User: The target is an HTH araC/xylS-type domain-containing protein from Pseudomonadota.

Target sequence: MQALASPLEARILAPAIVREIYFRILMGEQGAAMRAALNQGSHFQKITRALRKIHDGFSDKLDVDSLARESGMSLPAFHLHFKQVTSTTPIQYIKAMRLHKARLLMIRSGMNAYTASNTVGYESSSQFSREFKRLFGRSPLEEVRQMRSVLRMHEGAGFS

Starting minibinder: MMTEEEKEKEKIRKILMSIIIRLMKLYDEVVKNEGGSKEGKEKANFILHLITTTHMALKKLDE

This is the structural model for those sequences.
């Protein structure tokens, strides 16, 4: 399908199309060469390093000022380029990433909500449940049940 | 009009949801097959990043 069917459609779809292409290249084809080409921008490399720190320390108390400083960027530059890469702010990204990781832990590992919340750095189960519901629209138990059903329907006989 | 714009948003929503589901399946596969290695953990973290940013795009579509 052409991405130029309308100006609105192009603005919304282009980031998703780029992520689909980047994912396909990274995982299956000339990933090493394409990663090198994508790393030509010094700001992209710095944001990628910041994302690695966020993921490696996802359960820790992460400070945006510290992430910017360690990335060698002013705070305004960090926010600008972080949004270009992730489409959101550092604080909202960390929250969403933690909640998505908790969801995956519960779905894949059978981890209960209390254990998953602690694993991803929440000190309060009530805060975890509230923010989880805000992001996914359902409680942790309801969302896990629904997503297991959805994933089961798409499994078929093997991955065909 | 309003109906046409709403149809375009629903197409985009379905595409983003499909991408998220495929990424969740890939995440599970990488963790299962490679989760014990540093390289496998880095792959899983990158897939998690893609899930997170794709979901952010989905949320902004509804705003």
């Amino acid at each position: 399908m052409q991405a130029l069917a309308s100006p609105l459609e192009a603005r919304i779809l282009a980031p998703a199309i780029v992520r689909e292409i980047y994912f396909r290249i990274l995982m299956g084809e000339q990933g090493a060469a394409m990663r090198a080409a994508l790393n030509q921008g010094s700001h992209f490399q710095k944001i990628t390093r910041a994302l690695r720190k966020i993921h490696d320390g996802f359960s820790d108390k992460l400070d945006v000022d510290s992430l910017a400083r360690e990335s060698g960027m002013s705070l305004p530059a960090f926010h600008l380029h972080f949004k270009q890469v992730t489409s959101t702010t550092p604080i909202q990204y960390i929250k969403a990433m933690r909640l998505h990781k908790a969801r995956l832990l519960m779905i894949r590992s059978g981890m209960n909500a209390y254990t998953a919340s602690n694993t991803v750095g929440y000190e309060s189960s009530s805060q975890f449940s509230r923010e989880f519901k805000r992001l996914f629209g359902r409680s942790p138990l309801e969302e896990v049940r629904q997503m297991r059903s959805v994933l089961r329907m798409h499994e078929g006989a093997g991955f065909s | 009009m309003m109906t046409e714009e709403e149809k375009e948003k629903e197409k985009i929503r379905k595409i983003l949801m499909s991408i998220i589901i495929r990424l969740m399946k890939l995440y599970d596969e990488v963790v299962k097959n490679e989760g014990g290695s540093k390289e496998g953990k880095e792959k899983a973290n990158f897939i998690l990043h893609l899930i997170t940013t794709t979901h952010m795009a989905l949320k902004k579509l509804d705003e």

Model: Every structure and binding outcome here comes from computational prediction, and none is measured experimentally.

User: What happens with H to F at binder position 55?

Model: Predicted affinity falls sharply. Binder H55, in helix 2, hydrogen-bonds to target H100 and rests against L135 and F136. Phenylalanine cannot make that bond, which may be why this variant has no reliable placement.

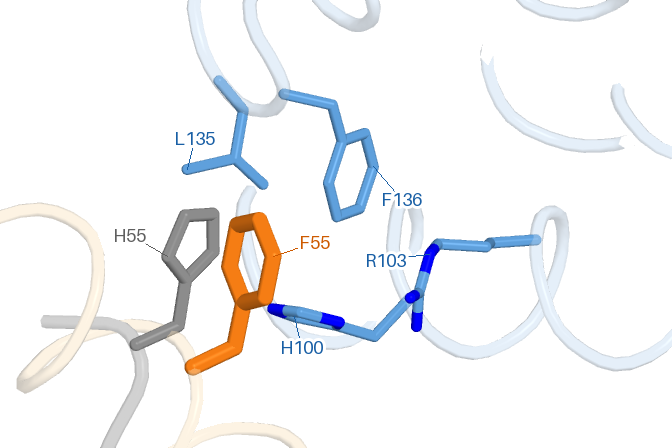
H to F at position 55 near target H100, L135 and F136, with the old side chain gray, the new orange and the target blue. Dashes in these pictures mark polar contacts in a single prediction; the text counts only contacts that most of the models share.

User: How about N to H at position 45, with L to F at both 48 and 50?

Model: The design is far inferior by the score, and its binding mode is uncertain. Binder L48 nestles among target H55, M97, H100 and K101, where a ring might not fit. Binder N45 also touches target H55, while L50 has no stable partner. No swap can be blamed individually.

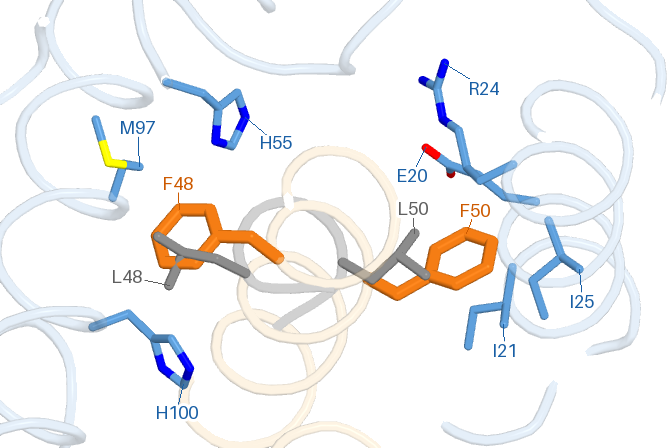
L to F at positions 48 and 50, with target R24, H55, M97 and H100.

User: And Y to D at position 27?

Model: Predicted affinity rises, making this the reference. Aspartate keeps this helix 1 position's contact with target L104 and adds a salt bridge to R108. That charge pairing probably outweighs the contacts binder D28 and T53 lose as the binder repositions.

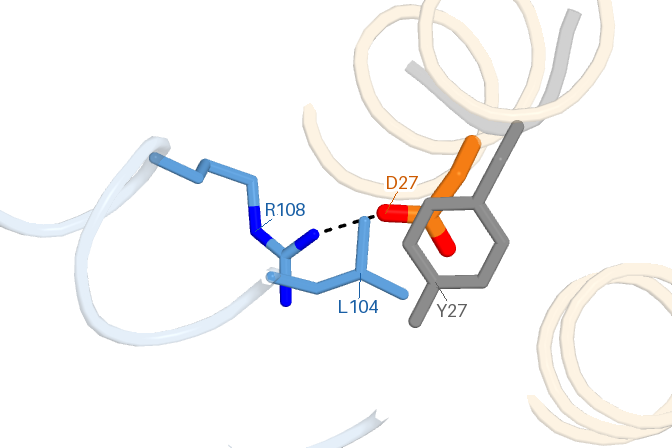
Y to D at position 27, beside target L104 and R108.

User: What about K to E at position 25 and L to P at 26?

Model: Predicted affinity holds steady, so the reference stays. Glutamate touches target H154 as lysine does, and position 26 remains peripheral. The binder moves and loses its salt bridge to target R108, perhaps offset by new contacts with R108 and L104.

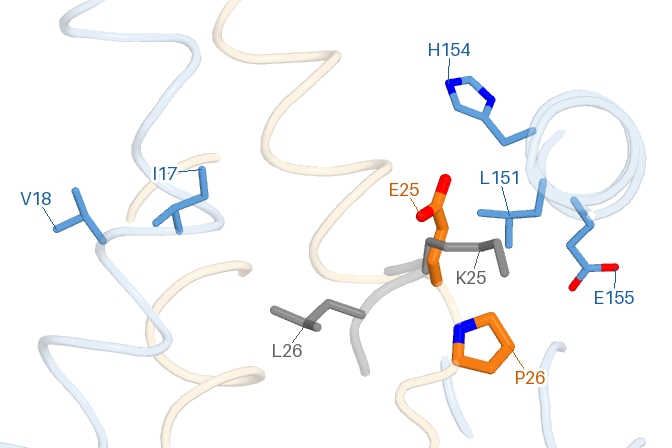
K to E at position 25 and L to P at 26, near target V18, H154 and E155.

User: Suppose we combine I to A at position 19, N to F at 45 and K to S at 59?

Model: Predicted affinity falls steeply, with no dependable docking. In the reference, binder I19 meets target I21 and I25, N45 meets H55, and K59 grazes R134 and L135. Lost hydrophobic contact at 19 or crowding at 45 could be responsible.

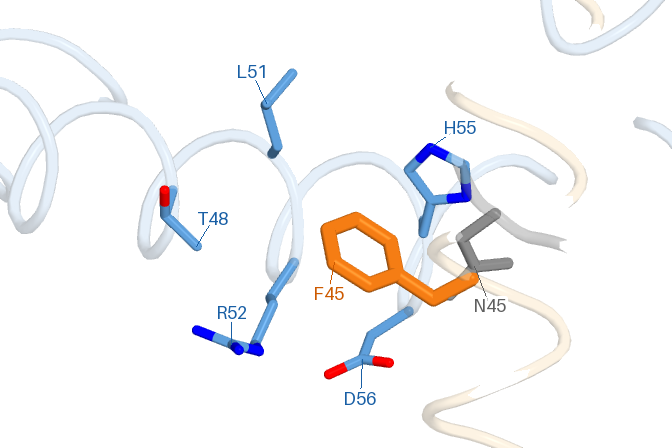
N to F at position 45, near target R52, H55 and D56.

User: What of I to V at position 15, K to Q at 25 and L to N at 26?

Model: The design is level by the score, and the reference stands. Position 15 stays unengaged, 25 loosens its contact with target H154, and 26 stops brushing V18. These positions seem tolerant.

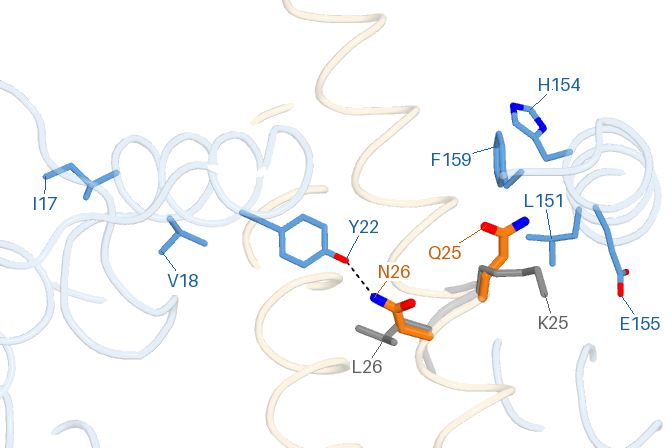
K to Q at position 25 and L to N at 26, near target V18, L151 and H154.

User: How does a trial of S to D at position 18, M to I at 24 and F to L at 46 fare?

Model: It is superior by the score and becomes the reference. Binder I24 keeps target L104 and L151 but gives up R103 and M147. Previously unengaged, position 46 now meets target I21 and R24, and 18 grazes H154. Binder I51 also reaches target L104. Better hydrophobic fit is plausible, though the credit cannot be divided.

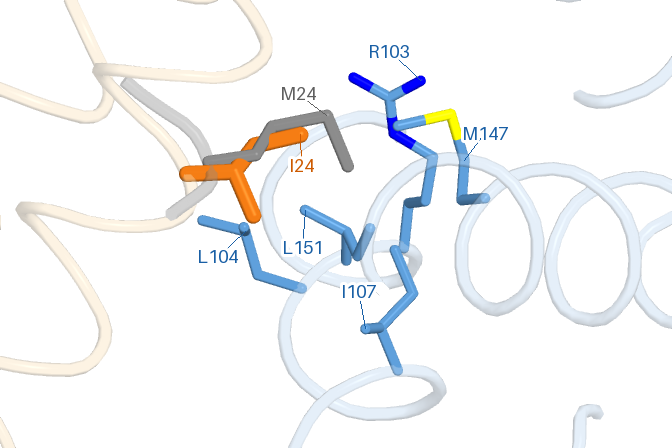
M to I at position 24, among target R103, L104, M147 and L151.

User: Now take I to K at position 21, H to L at 49 and K to Y at 60.

Model: Predicted affinity falls a long way. Position 21 keeps target V150 but loses H154. Position 49 trades its hydrogen bond with target Y93 for contact with H55, and 60 loses its bond to the S87 backbone. Any of these losses could matter.

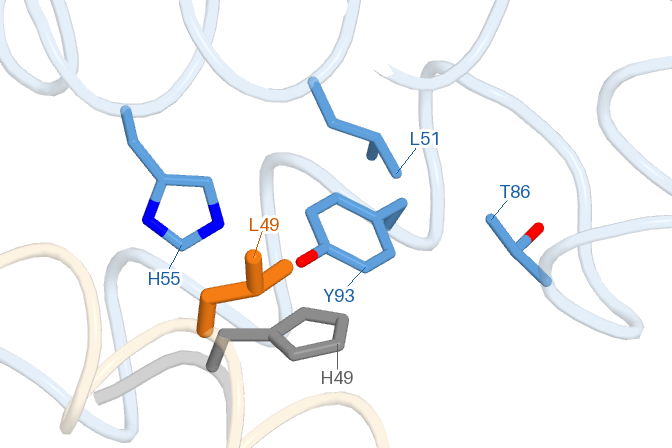
H to L at position 49, near target L51, H55 and Y93.

User: And R to D at position 22, T to M at 53 and K to Y at 59?

Model: This is much inferior by the score. Methionine at 53 sits more firmly against target T86 and Y93, but tyrosine at 59 forfeits a hydrogen bond to the L135 backbone. That loss may contribute, as may the charge reversal at 22, though neither residue there makes lasting contact.

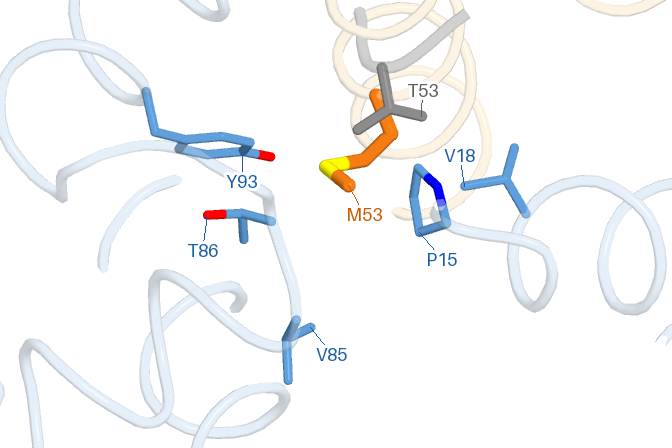
T to M at position 53, beside target T86 and Y93.

User: What about I to M at position 21 with K to Y at 43?

Model: Predicted affinity falls. Methionine keeps target V150 but exchanges H154 for M147 and L151, while 43 stays off the interface. A compact, branched side chain may suit 21 better, although this trial doesn't isolate it.

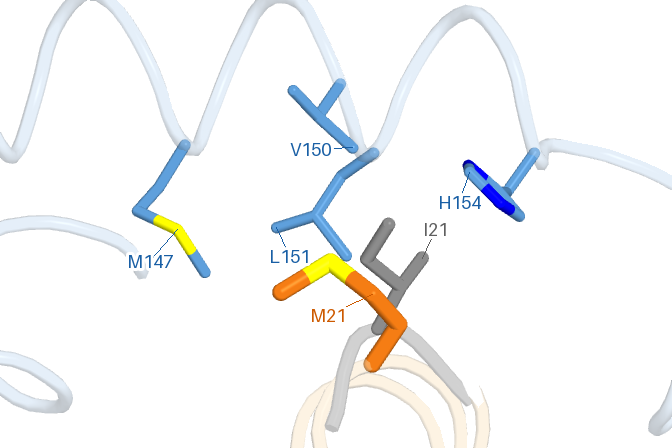
I to M at position 21, among target M147, V150, L151 and H154.

User: What comes of T to V at position 53 and A to Q at 57?

Model: Predicted affinity rises, and both swaps join the reference. Valine, like threonine, only skims target T86 and Y93. Glutamine hydrogen-bonds to target S87, which alanine's side chain cannot do. That bond is a plausible cause, though valine may contribute.

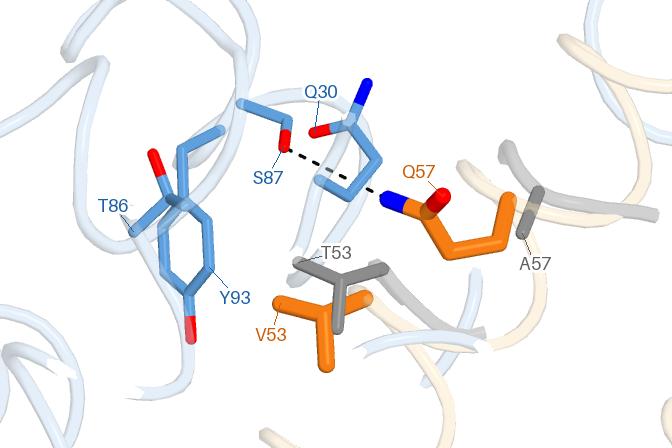
T to V at position 53 and A to Q at 57, near target T86, S87 and Y93.

User: And I to D at position 24?

Model: The design is far inferior by the score and finds no convincing placement. Binder I24 lies against target L104 and L151, and a charge likely sits poorly on that hydrophobic patch.

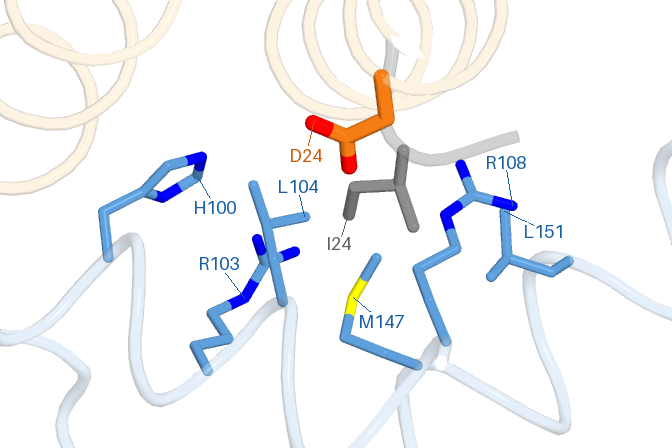
I to D at position 24, near target L104 and L151.

User: How about L to P at position 16 and Q to L at 57?

Model: Predicted affinity falls heavily, even though binder H55 regains a hydrogen bond to target H100. Leucine at 57 loses the bond to target S87 and merely grazes I12. Position 16 has no regular partner, but proline could distort helix 1.

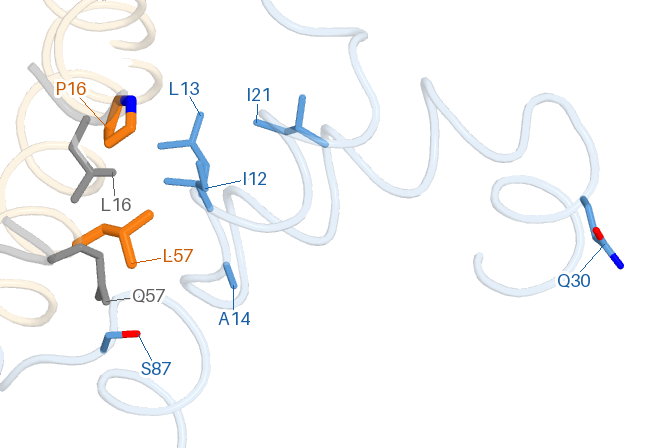
L to P at position 16 and Q to L at 57, with target I12, Q30 and S87.

User: What about L to F at position 16 and K to P at 43?

Model: It is inferior by the score. Neither position holds the target before or after, so contacts don't explain it. Proline may unsettle helix 2.

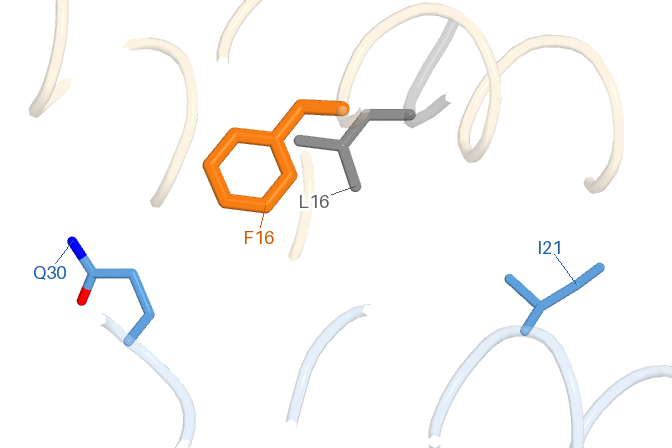
L to F at position 16, with target I21 and Q30.

User: And D to N at position 27 with L to F at 48?

Model: Predicted affinity falls drastically, and the placement is unreliable. Asparagine lacks the charge that pairs with target R108, and phenylalanine may again crowd the site around M97 and H100. Either could be responsible.

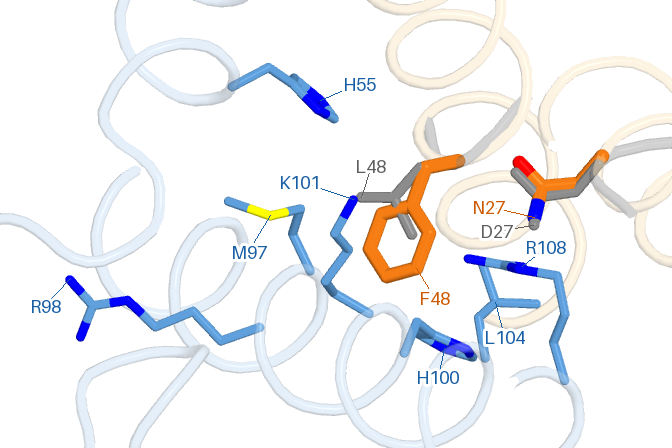
L to F at position 48 and D to N at 27, laid onto the earlier design's pose, with target M97, H100 and R108.

User: What does I to V at position 21 do?

Model: Predicted affinity is essentially unchanged, so isoleucine stays. Valine keeps both target V150 and H154, suggesting the smaller branched side chain suffices.

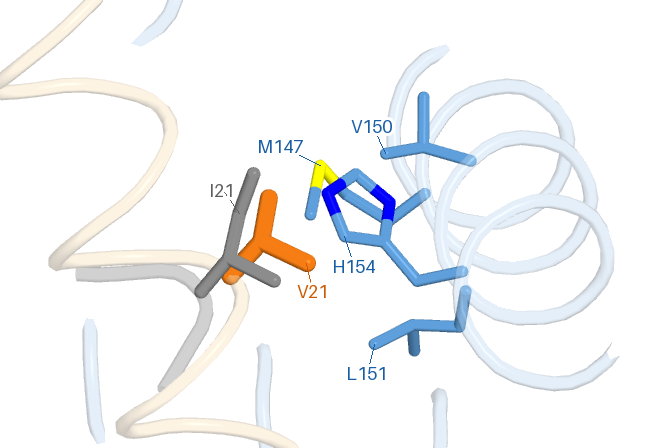
I to V at position 21, beside target V150 and H154.

User: And K to R at position 11?

Model: It ties by the score and isn't kept. Both residues are positive and neither engages the target consistently. Binder R22 slips off target F159 without apparent cost.

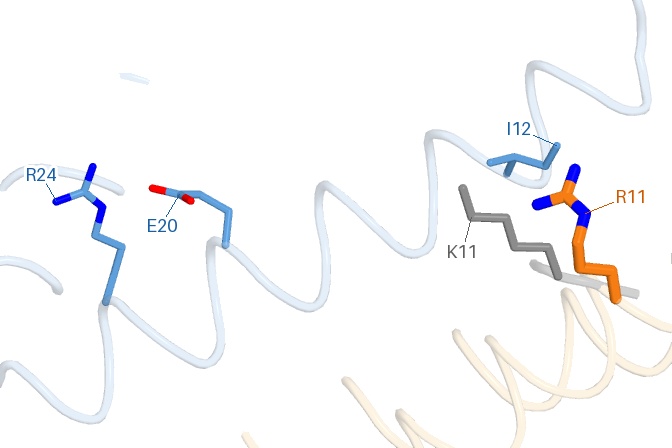
K to R at position 11, with target I12, E20 and R24.

User: How about I to Y at position 24 and N to T at 45?

Model: The design is greatly inferior by the score, with no trustworthy binding mode. Tyrosine may be too bulky against target L104 and L151, or threonine may disturb the contact with target H55.

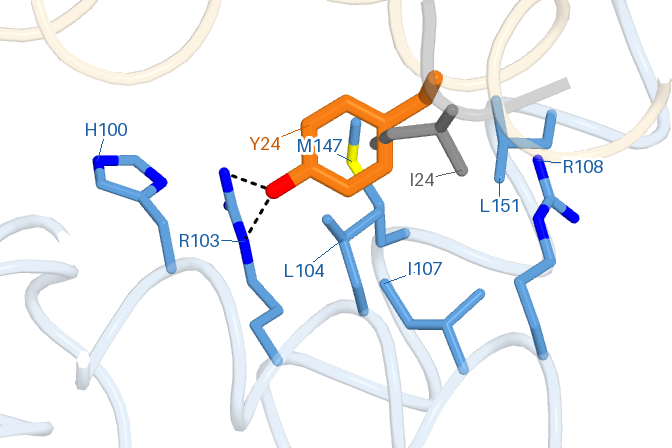
I to Y at position 24, near target R103, L104 and L151.

User: Which design is best overall, and what does this target want?

Model: The best carries Y to D at position 27, S to D at 18, M to I at 24, F to L at 46, T to V at 53 and A to Q at 57. It is far superior to the start by the score, with a confidently predicted interface.

Its sequence: MMTEEEKEKEKIRKILMDIIIRLIKLDDEVVKNEGGSKEGKEKANLILHLITVTHMQLKKLDE

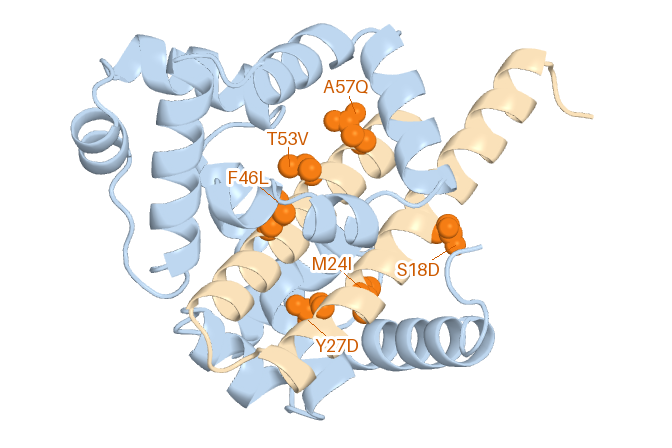
The final complex, with the target pale blue, the binder pale orange and side chains differing from the start as orange spheres.

On binder helix 1, the predictions favor isoleucine or valine at 21 against target V150 and H154, an aliphatic side chain at 24 against L104 and L151, and aspartate at 27 facing R108.

On helix 2, they favor keeping L48, I51 and T52 around target H100, histidine at 49 by Y93 and at 55 by H100, and glutamine at 57 for S87. Only histidine 55 among these is tested by a lone swap.

They disfavor aspartate at 24 and phenylalanine at 55. Less certainly, since other swaps come along, they disfavor aromatics at 24 or 48, replacing binder N45 or K59, and proline at 16 or 43.